The starting design is a nanobody that sits against a mostly helical surface of a DUF5133 domain-containing protein from Streptomyces.

Target sequence: MLTPSPDVMRTLLARYNELQLRHSQDSDYELQRSLEDVTYTLCVSTGTRTVHDALLAADSILRKAASEEEAAAGIPVQRMTGARPAIPKPRTL

Starting binder: EVQLVESGGGLVQPGGSLTLSCAASGFDVYFHLVAWYRQAPGKKRELVAGIFFLGPTYYMDSVKGRFTISRDNAKNSVYLQMNSLRAEDTAVYYCARLVQYAPGEDERTHWGQGTLVTVSS

Numbering is sequential along each chain, with no antibody scheme. The binder's CDR1 lies against target H52, L55, L56 and D59, and CDR2 reaches target L13, N17 and L21. CDR3 meets target Q20, Q32, L35, E36 and V51, while framework Y37 hydrogen-bonds to target S24.

All structures and effects on binding here are computed predictions, not laboratory measurements. Each design is built from and compared with the reference, the best design so far.

Q: Binder L33 touches target Q20 and L21, while binder L54 grazes target L13, D59 and L62. What does L33K/L54H do?

A: It scores below the reference. The binder cannot be placed reliably, so its new contacts are unknown. Trading leucines for polar side chains may be costly, but neither change can be blamed alone.

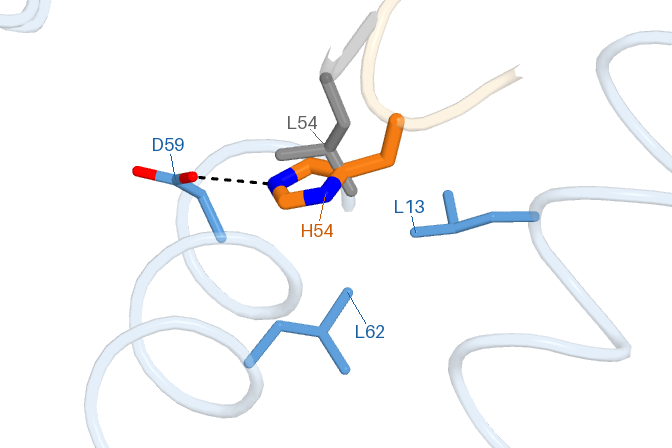
L54H beside target L13, D59 and L62, with the old side chain gray, the new one orange and target residues blue. Here and below, any dashes link polar atoms that lie close in one sampled model; the text counts only contacts that most of the models share.

Q: Binder Y101 rests against target Q32, L35 and E36, hydrogen-bonding to E36. How does Y101F fare?

A: It scores level with the reference. The ring keeps those neighbors without the hydrogen bond, suggesting that the hydroxyl adds little overall.

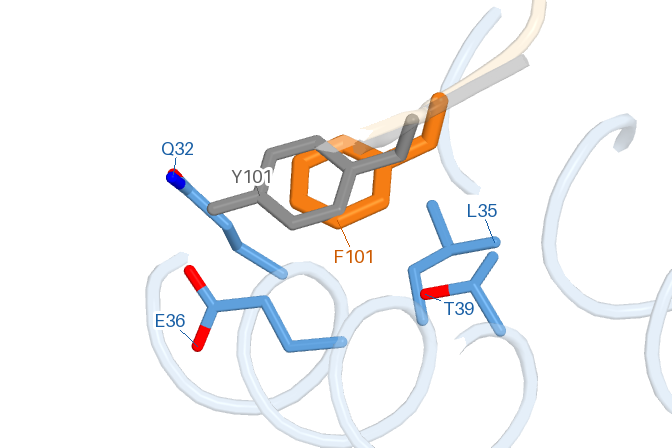
Y101F with target Q32, L35, E36 and T39.

Q: Binder F31 covers target H52, L55, L56 and D59, and binder R108 brushes target S27. What follows from F31L/R108E?

A: The prediction is about the same. The leucine retains target H52 and L56, and the glutamate has no lasting partner. A smaller hydrophobic residue apparently suffices at binder position 31.

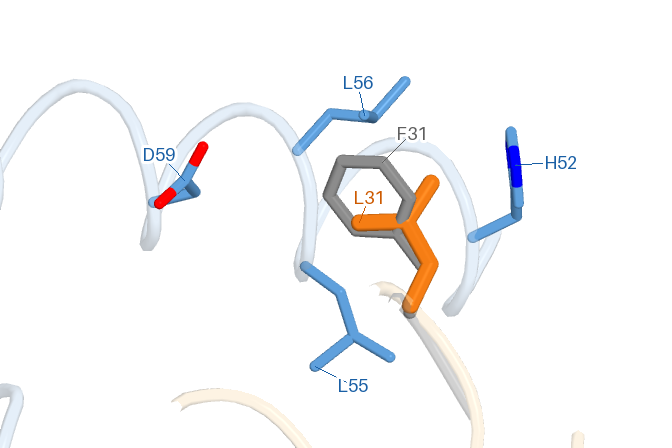
F31L with target H52, L55, L56 and D59.

Q: Binder F52 contacts target N17 and L21, and the backbone of binder V99 hydrogen-bonds to target Q20. What about F52L/V99P?

A: This is a large predicted gain and becomes the reference. The leucine keeps target N17, and the proline keeps the backbone bond. Binder F53 gains a backbone hydrogen bond to target N17, binder Y58 bonds to target Q25, and binder Y101 loses its bond to target E36. Leucine may let CDR2 settle closer and proline may stiffen CDR3, but their effects cannot be separated.

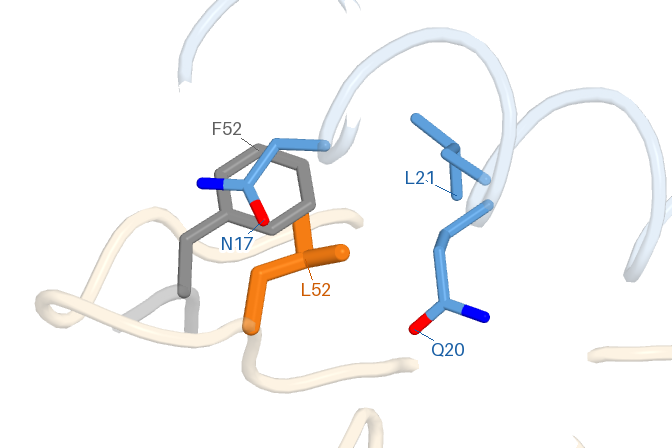
F52L with target N17, Q20 and L21.

Q: Binder L33 now touches only target Q20. How does L33I compare?

A: It scores below the reference. Isoleucine adds contact with target N17, but the bond between binder Y58 and target Q25 disappears. Branching nearer the backbone may disturb the surrounding fit.

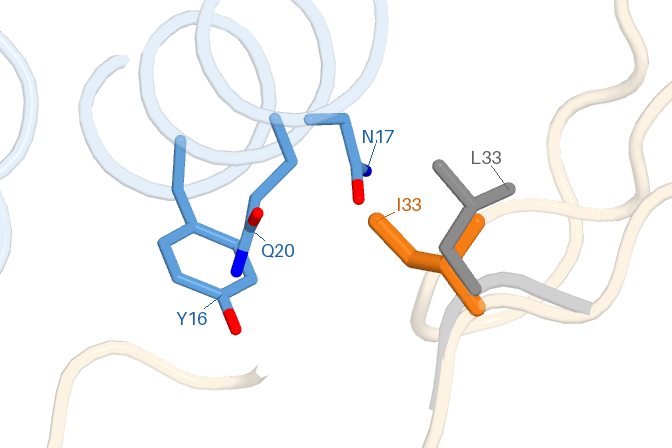
L33I with target Y16, N17 and Q20, the old binder overlaid on the new pose.

Q: In CDR1, binder Y30 leans on target D59 and hydrogen-bonds to it. What does Y30H do?

A: It brings a predicted loss. Histidine only skims the aspartate, probably because it is too short to replace tyrosine's hydroxyl.

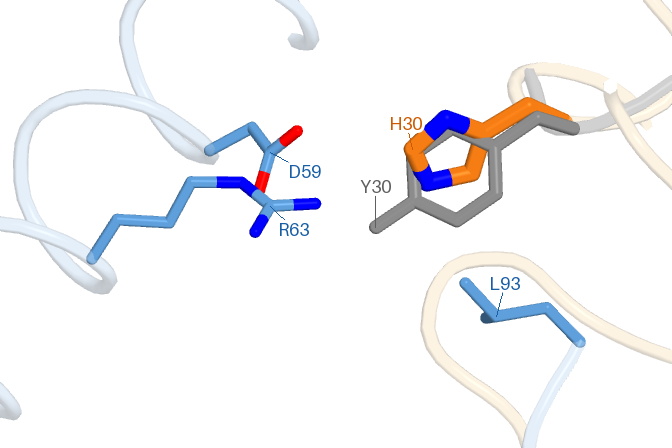
Y30H with target D59, R63 and L93.

Q: Binder L33 meets target Q20, and binder Y58 lies against target L21 while bonding to Q25. How does L33R/Y58F fare?

A: The pair scores below the reference. Arginine hydrogen-bonds to target H23, S24 and the Q20 backbone, while phenylalanine touches target L21 and S24 without the Q25 bond. That missing bond, or the cost of burying a charge, may outweigh the new bonds.

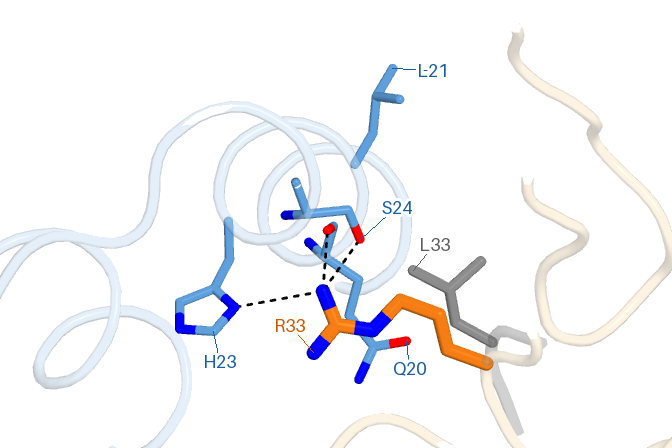
L33R with target Q20, L21, H23 and S24.

Q: Binder Y101 now contacts target H23, Q32 and L35, with a backbone bond to T39. What does Y101F do in this setting?

A: It scores above the reference and replaces it. The ring keeps its neighbors, though the backbone bond is not seen in this model. With the bond to target E36 already gone, removing the hydroxyl plausibly avoids burying an unpaired polar group.

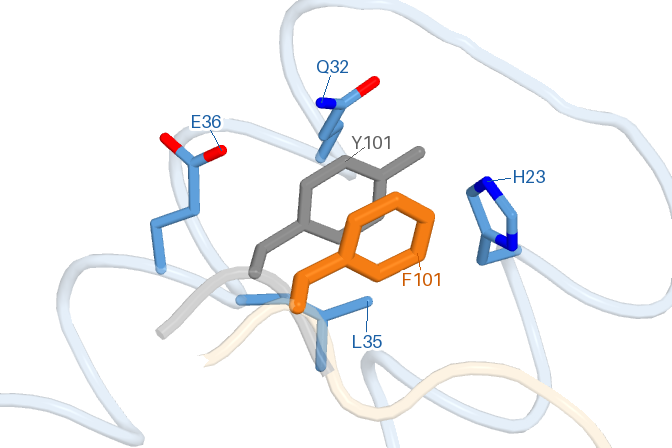
Y101F with target H23, Q32, L35 and E36.

Q: Binder D28 has no stable contact, and binder G55 grazes target N17. What follows from D28I/G55L?

A: The predicted loss is large. The isoleucine brushes target P85 and P88, and the leucine meets target L13. The binder shifts, and its F31 loses target H52 and L55. Replacing glycine may crowd or strain CDR2, although that change is not tested alone.

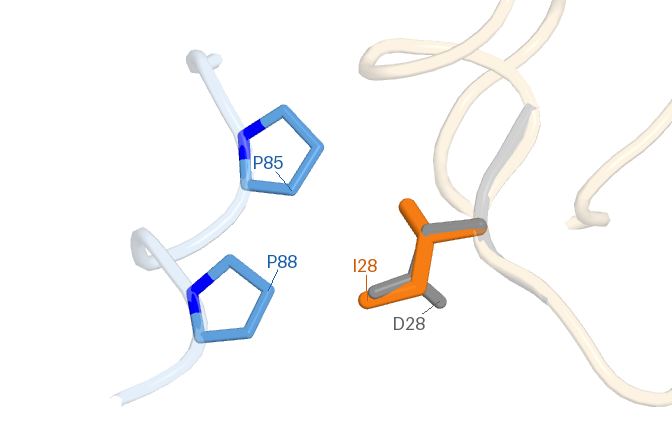
D28I with target P85 and P88, the old binder overlaid on the new pose.

Q: With binder D28 free of lasting contacts and binder L33 against target Q20, how does D28S/L33F compare?

A: It roughly ties with the reference. Serine stays free, while phenylalanine spreads across target Q20, L21 and S24. There seems to be room for a ring, without clear benefit.

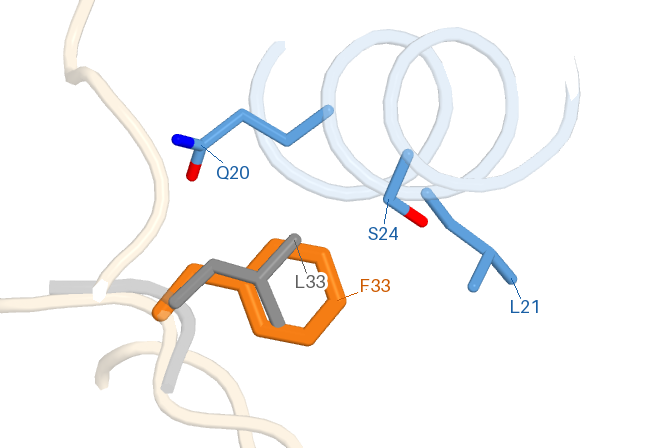
L33F with target Q20, L21 and S24.

Q: Binder D28 lacks a regular partner, whereas binder Y30 bonds to target D59. What about D28Y/Y30E?

A: It scores far below the reference, and the binder moves. The new tyrosine touches target H52 and I87 and bonds to the P85 backbone. The glutamate forms a salt bridge with target R84 but sits near D59, where repulsion and the lost hydrogen bond probably outweigh these additions.

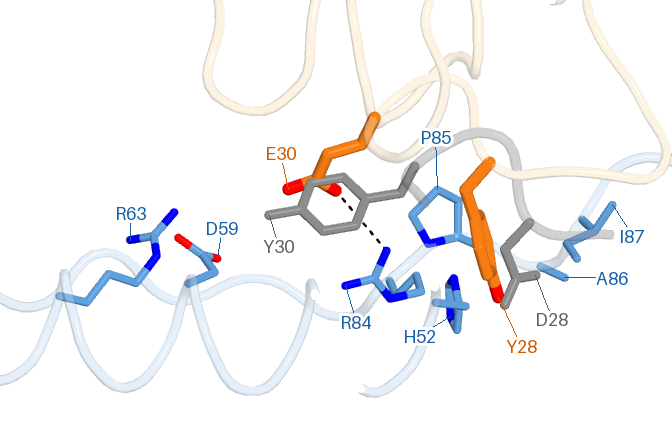
D28Y/Y30E with target H52, D59, R84, P85 and I87.

Q: Binder H32, in CDR1, makes no consistent target contact. What does H32Y do?

A: There is no clear gain or loss. Tyrosine also finds no partner, which likely explains the tie.

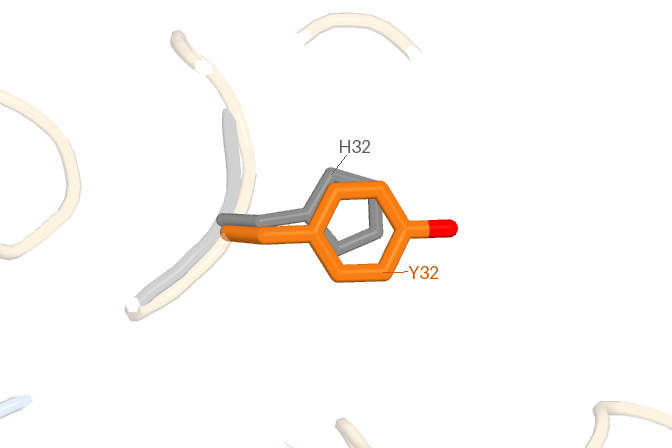
H32Y, with no target residue near enough to draw.

Q: In CDR2, binder Y58 rests on target L21 and bonds to Q25. How does Y58Q fare?

A: It produces a large predicted loss. Glutamine still touches target L21, but the bond is gone and the binder repositions. Tyrosine's rigid ring probably holds its hydroxyl where a flexible amide cannot substitute.

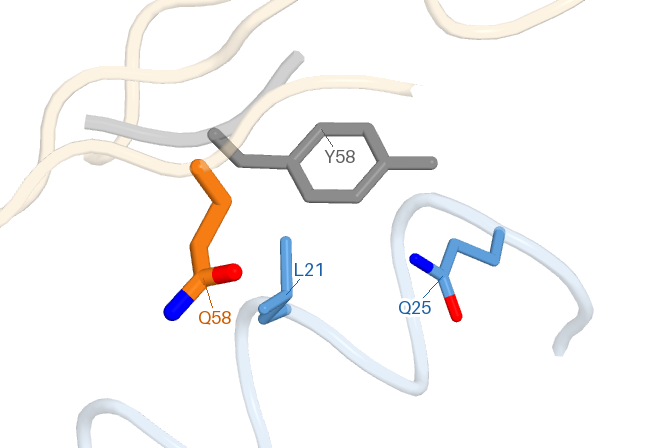
Y58Q with target L21 and Q25.

Q: Binder F31 contacts target H52, L55 and L56. What happens with F31L alone?

A: The design scores about level. Leucine gives up target L55 but holds H52 and L56, again suggesting that the ring is optional.

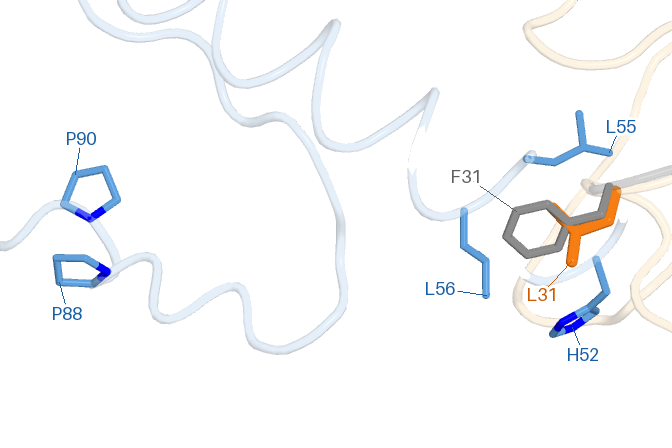
F31L with target H52, L55, L56, P88 and P90.

Q: Binder T57, in CDR2, has no persistent target contact. How does T57R compare?

A: The prediction is essentially unchanged. Arginine makes no lasting contact either, so its charge probably remains in solvent.

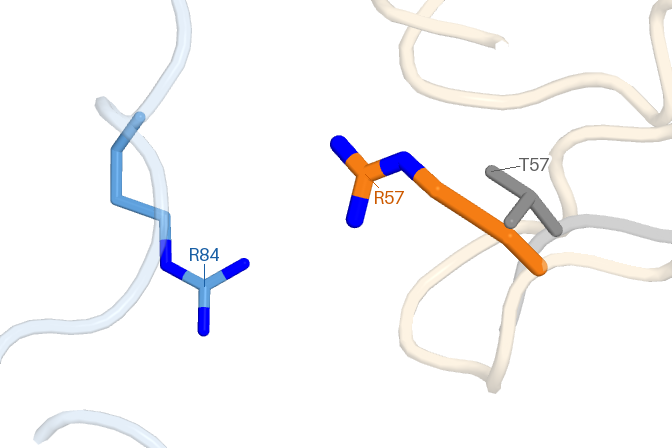
T57R with target R84.

Q: In CDR3, binder L98 touches target S24, and binder A102 touches target V51. What follows from L98Q/A102G?

A: A predicted gain makes this the reference. Glutamine keeps target S24, while glycine only brushes target T39 and V51. Binder L54 now settles against target L13 and L62, and binder P103 against target C43. Glutamine may suit its polar neighbor and glycine may let the loop adjust, but neither earns the credit alone.

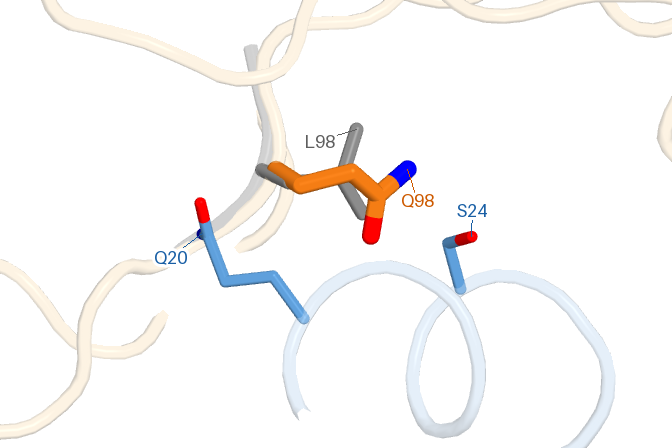
L98Q with target Q20 and S24.

Q: Binder L54 sits against target L13 and L62. What does L54D do?

A: It scores below the reference. Aspartate lands near target D59, the binder shifts, and CDR3 loses its backbone bonds to target Q20 and T39. Exchanging hydrophobic contact for charge repulsion is the likely cause.

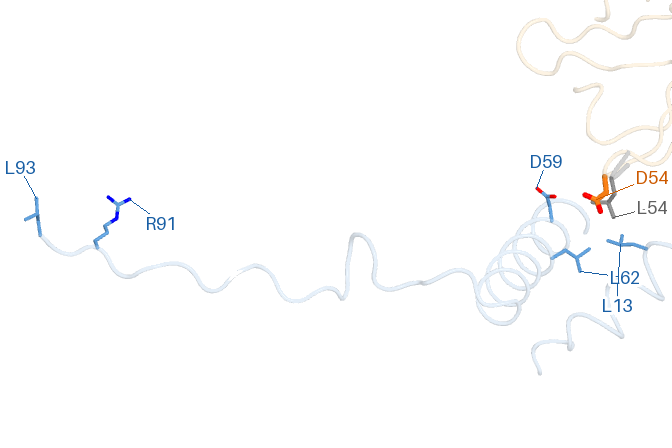
L54D with target L13, D59, L62, R91 and L93.

Q: Binder L54 meets target L13 and L62, while binder E105 touches target V51 and bonds to the H52 backbone. What about L54T/E105Y?

A: The result is a predicted loss. Threonine merely grazes target N17, and tyrosine skims target V51 without the bond. Either weakened site could be responsible.

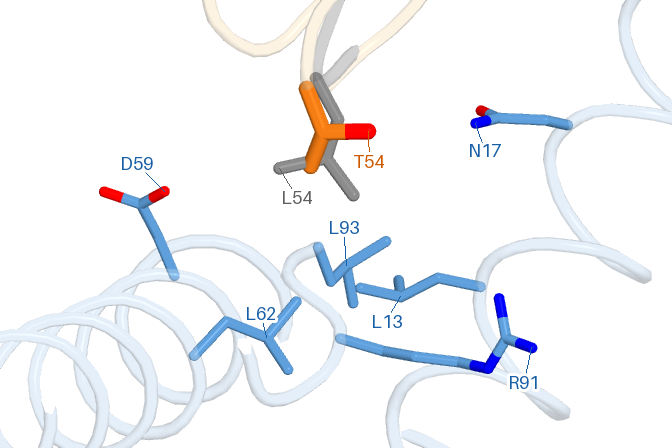
L54T with target L13, N17, D59 and L62.

Q: Binder F101 lies against target H23, Q32 and L35, with a backbone bond to T39. How does F101W fare?

A: It scores on a par with the reference. Tryptophan preserves these contacts, so the site appears to tolerate a larger ring without rewarding it.

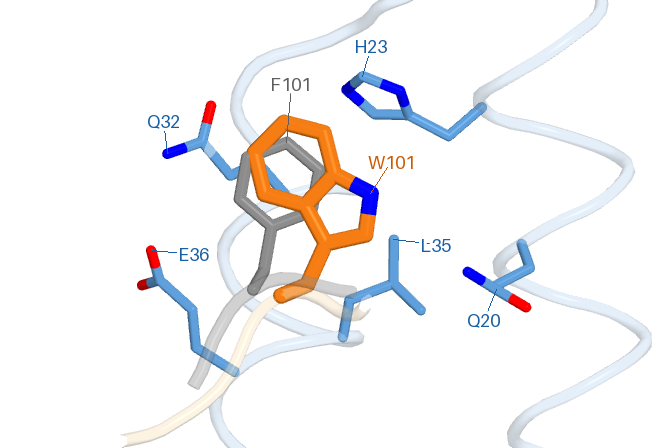
F101W with target Q20, H23, Q32, L35 and E36.

The best design overall carries F52L/L98Q/V99P/Y101F/A102G and scores far above the start.

Final binder: EVQLVESGGGLVQPGGSLTLSCAASGFDVYFHLVAWYRQAPGKKRELVAGILFLGPTYYMDSVKGRFTISRDNAKNSVYLQMNSLRAEDTAVYYCARQPQFGPGEDERTHWGQGTLVTVSS

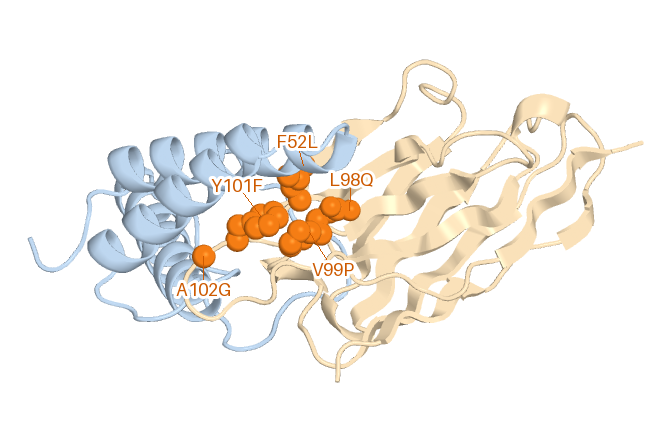
The final complex, with the target pale blue, the binder pale orange and side chains that differ from the start as orange spheres.

Against this target, the predictions favor tyrosines at binder positions 30 and 58, hydrogen-bonding to target D59 and Q25 respectively. They also favor hydrophobic cover: binder F53 and L54 around target L13, L55 and L62, and phenylalanine or leucine at binder position 31 against target H52 and L56. Binder position 101 suits phenylalanine or tryptophan beside target H23, Q32 and L35, and binder position 33 suits leucine, with phenylalanine tolerated. Binder L52 with P99, and Q98 with G102, are favored as pairs.

The predictions argue against acidic side chains near target D59, shorter replacements for either tyrosine, polar residues at binder position 54 and isoleucine at 33. Positive charge at binder position 33 and bulk at 55 are also suspect, though seen only in paired changes. Extra contacts tend not to pay when they come at the expense of existing hydrogen bonds or hydrophobic fit.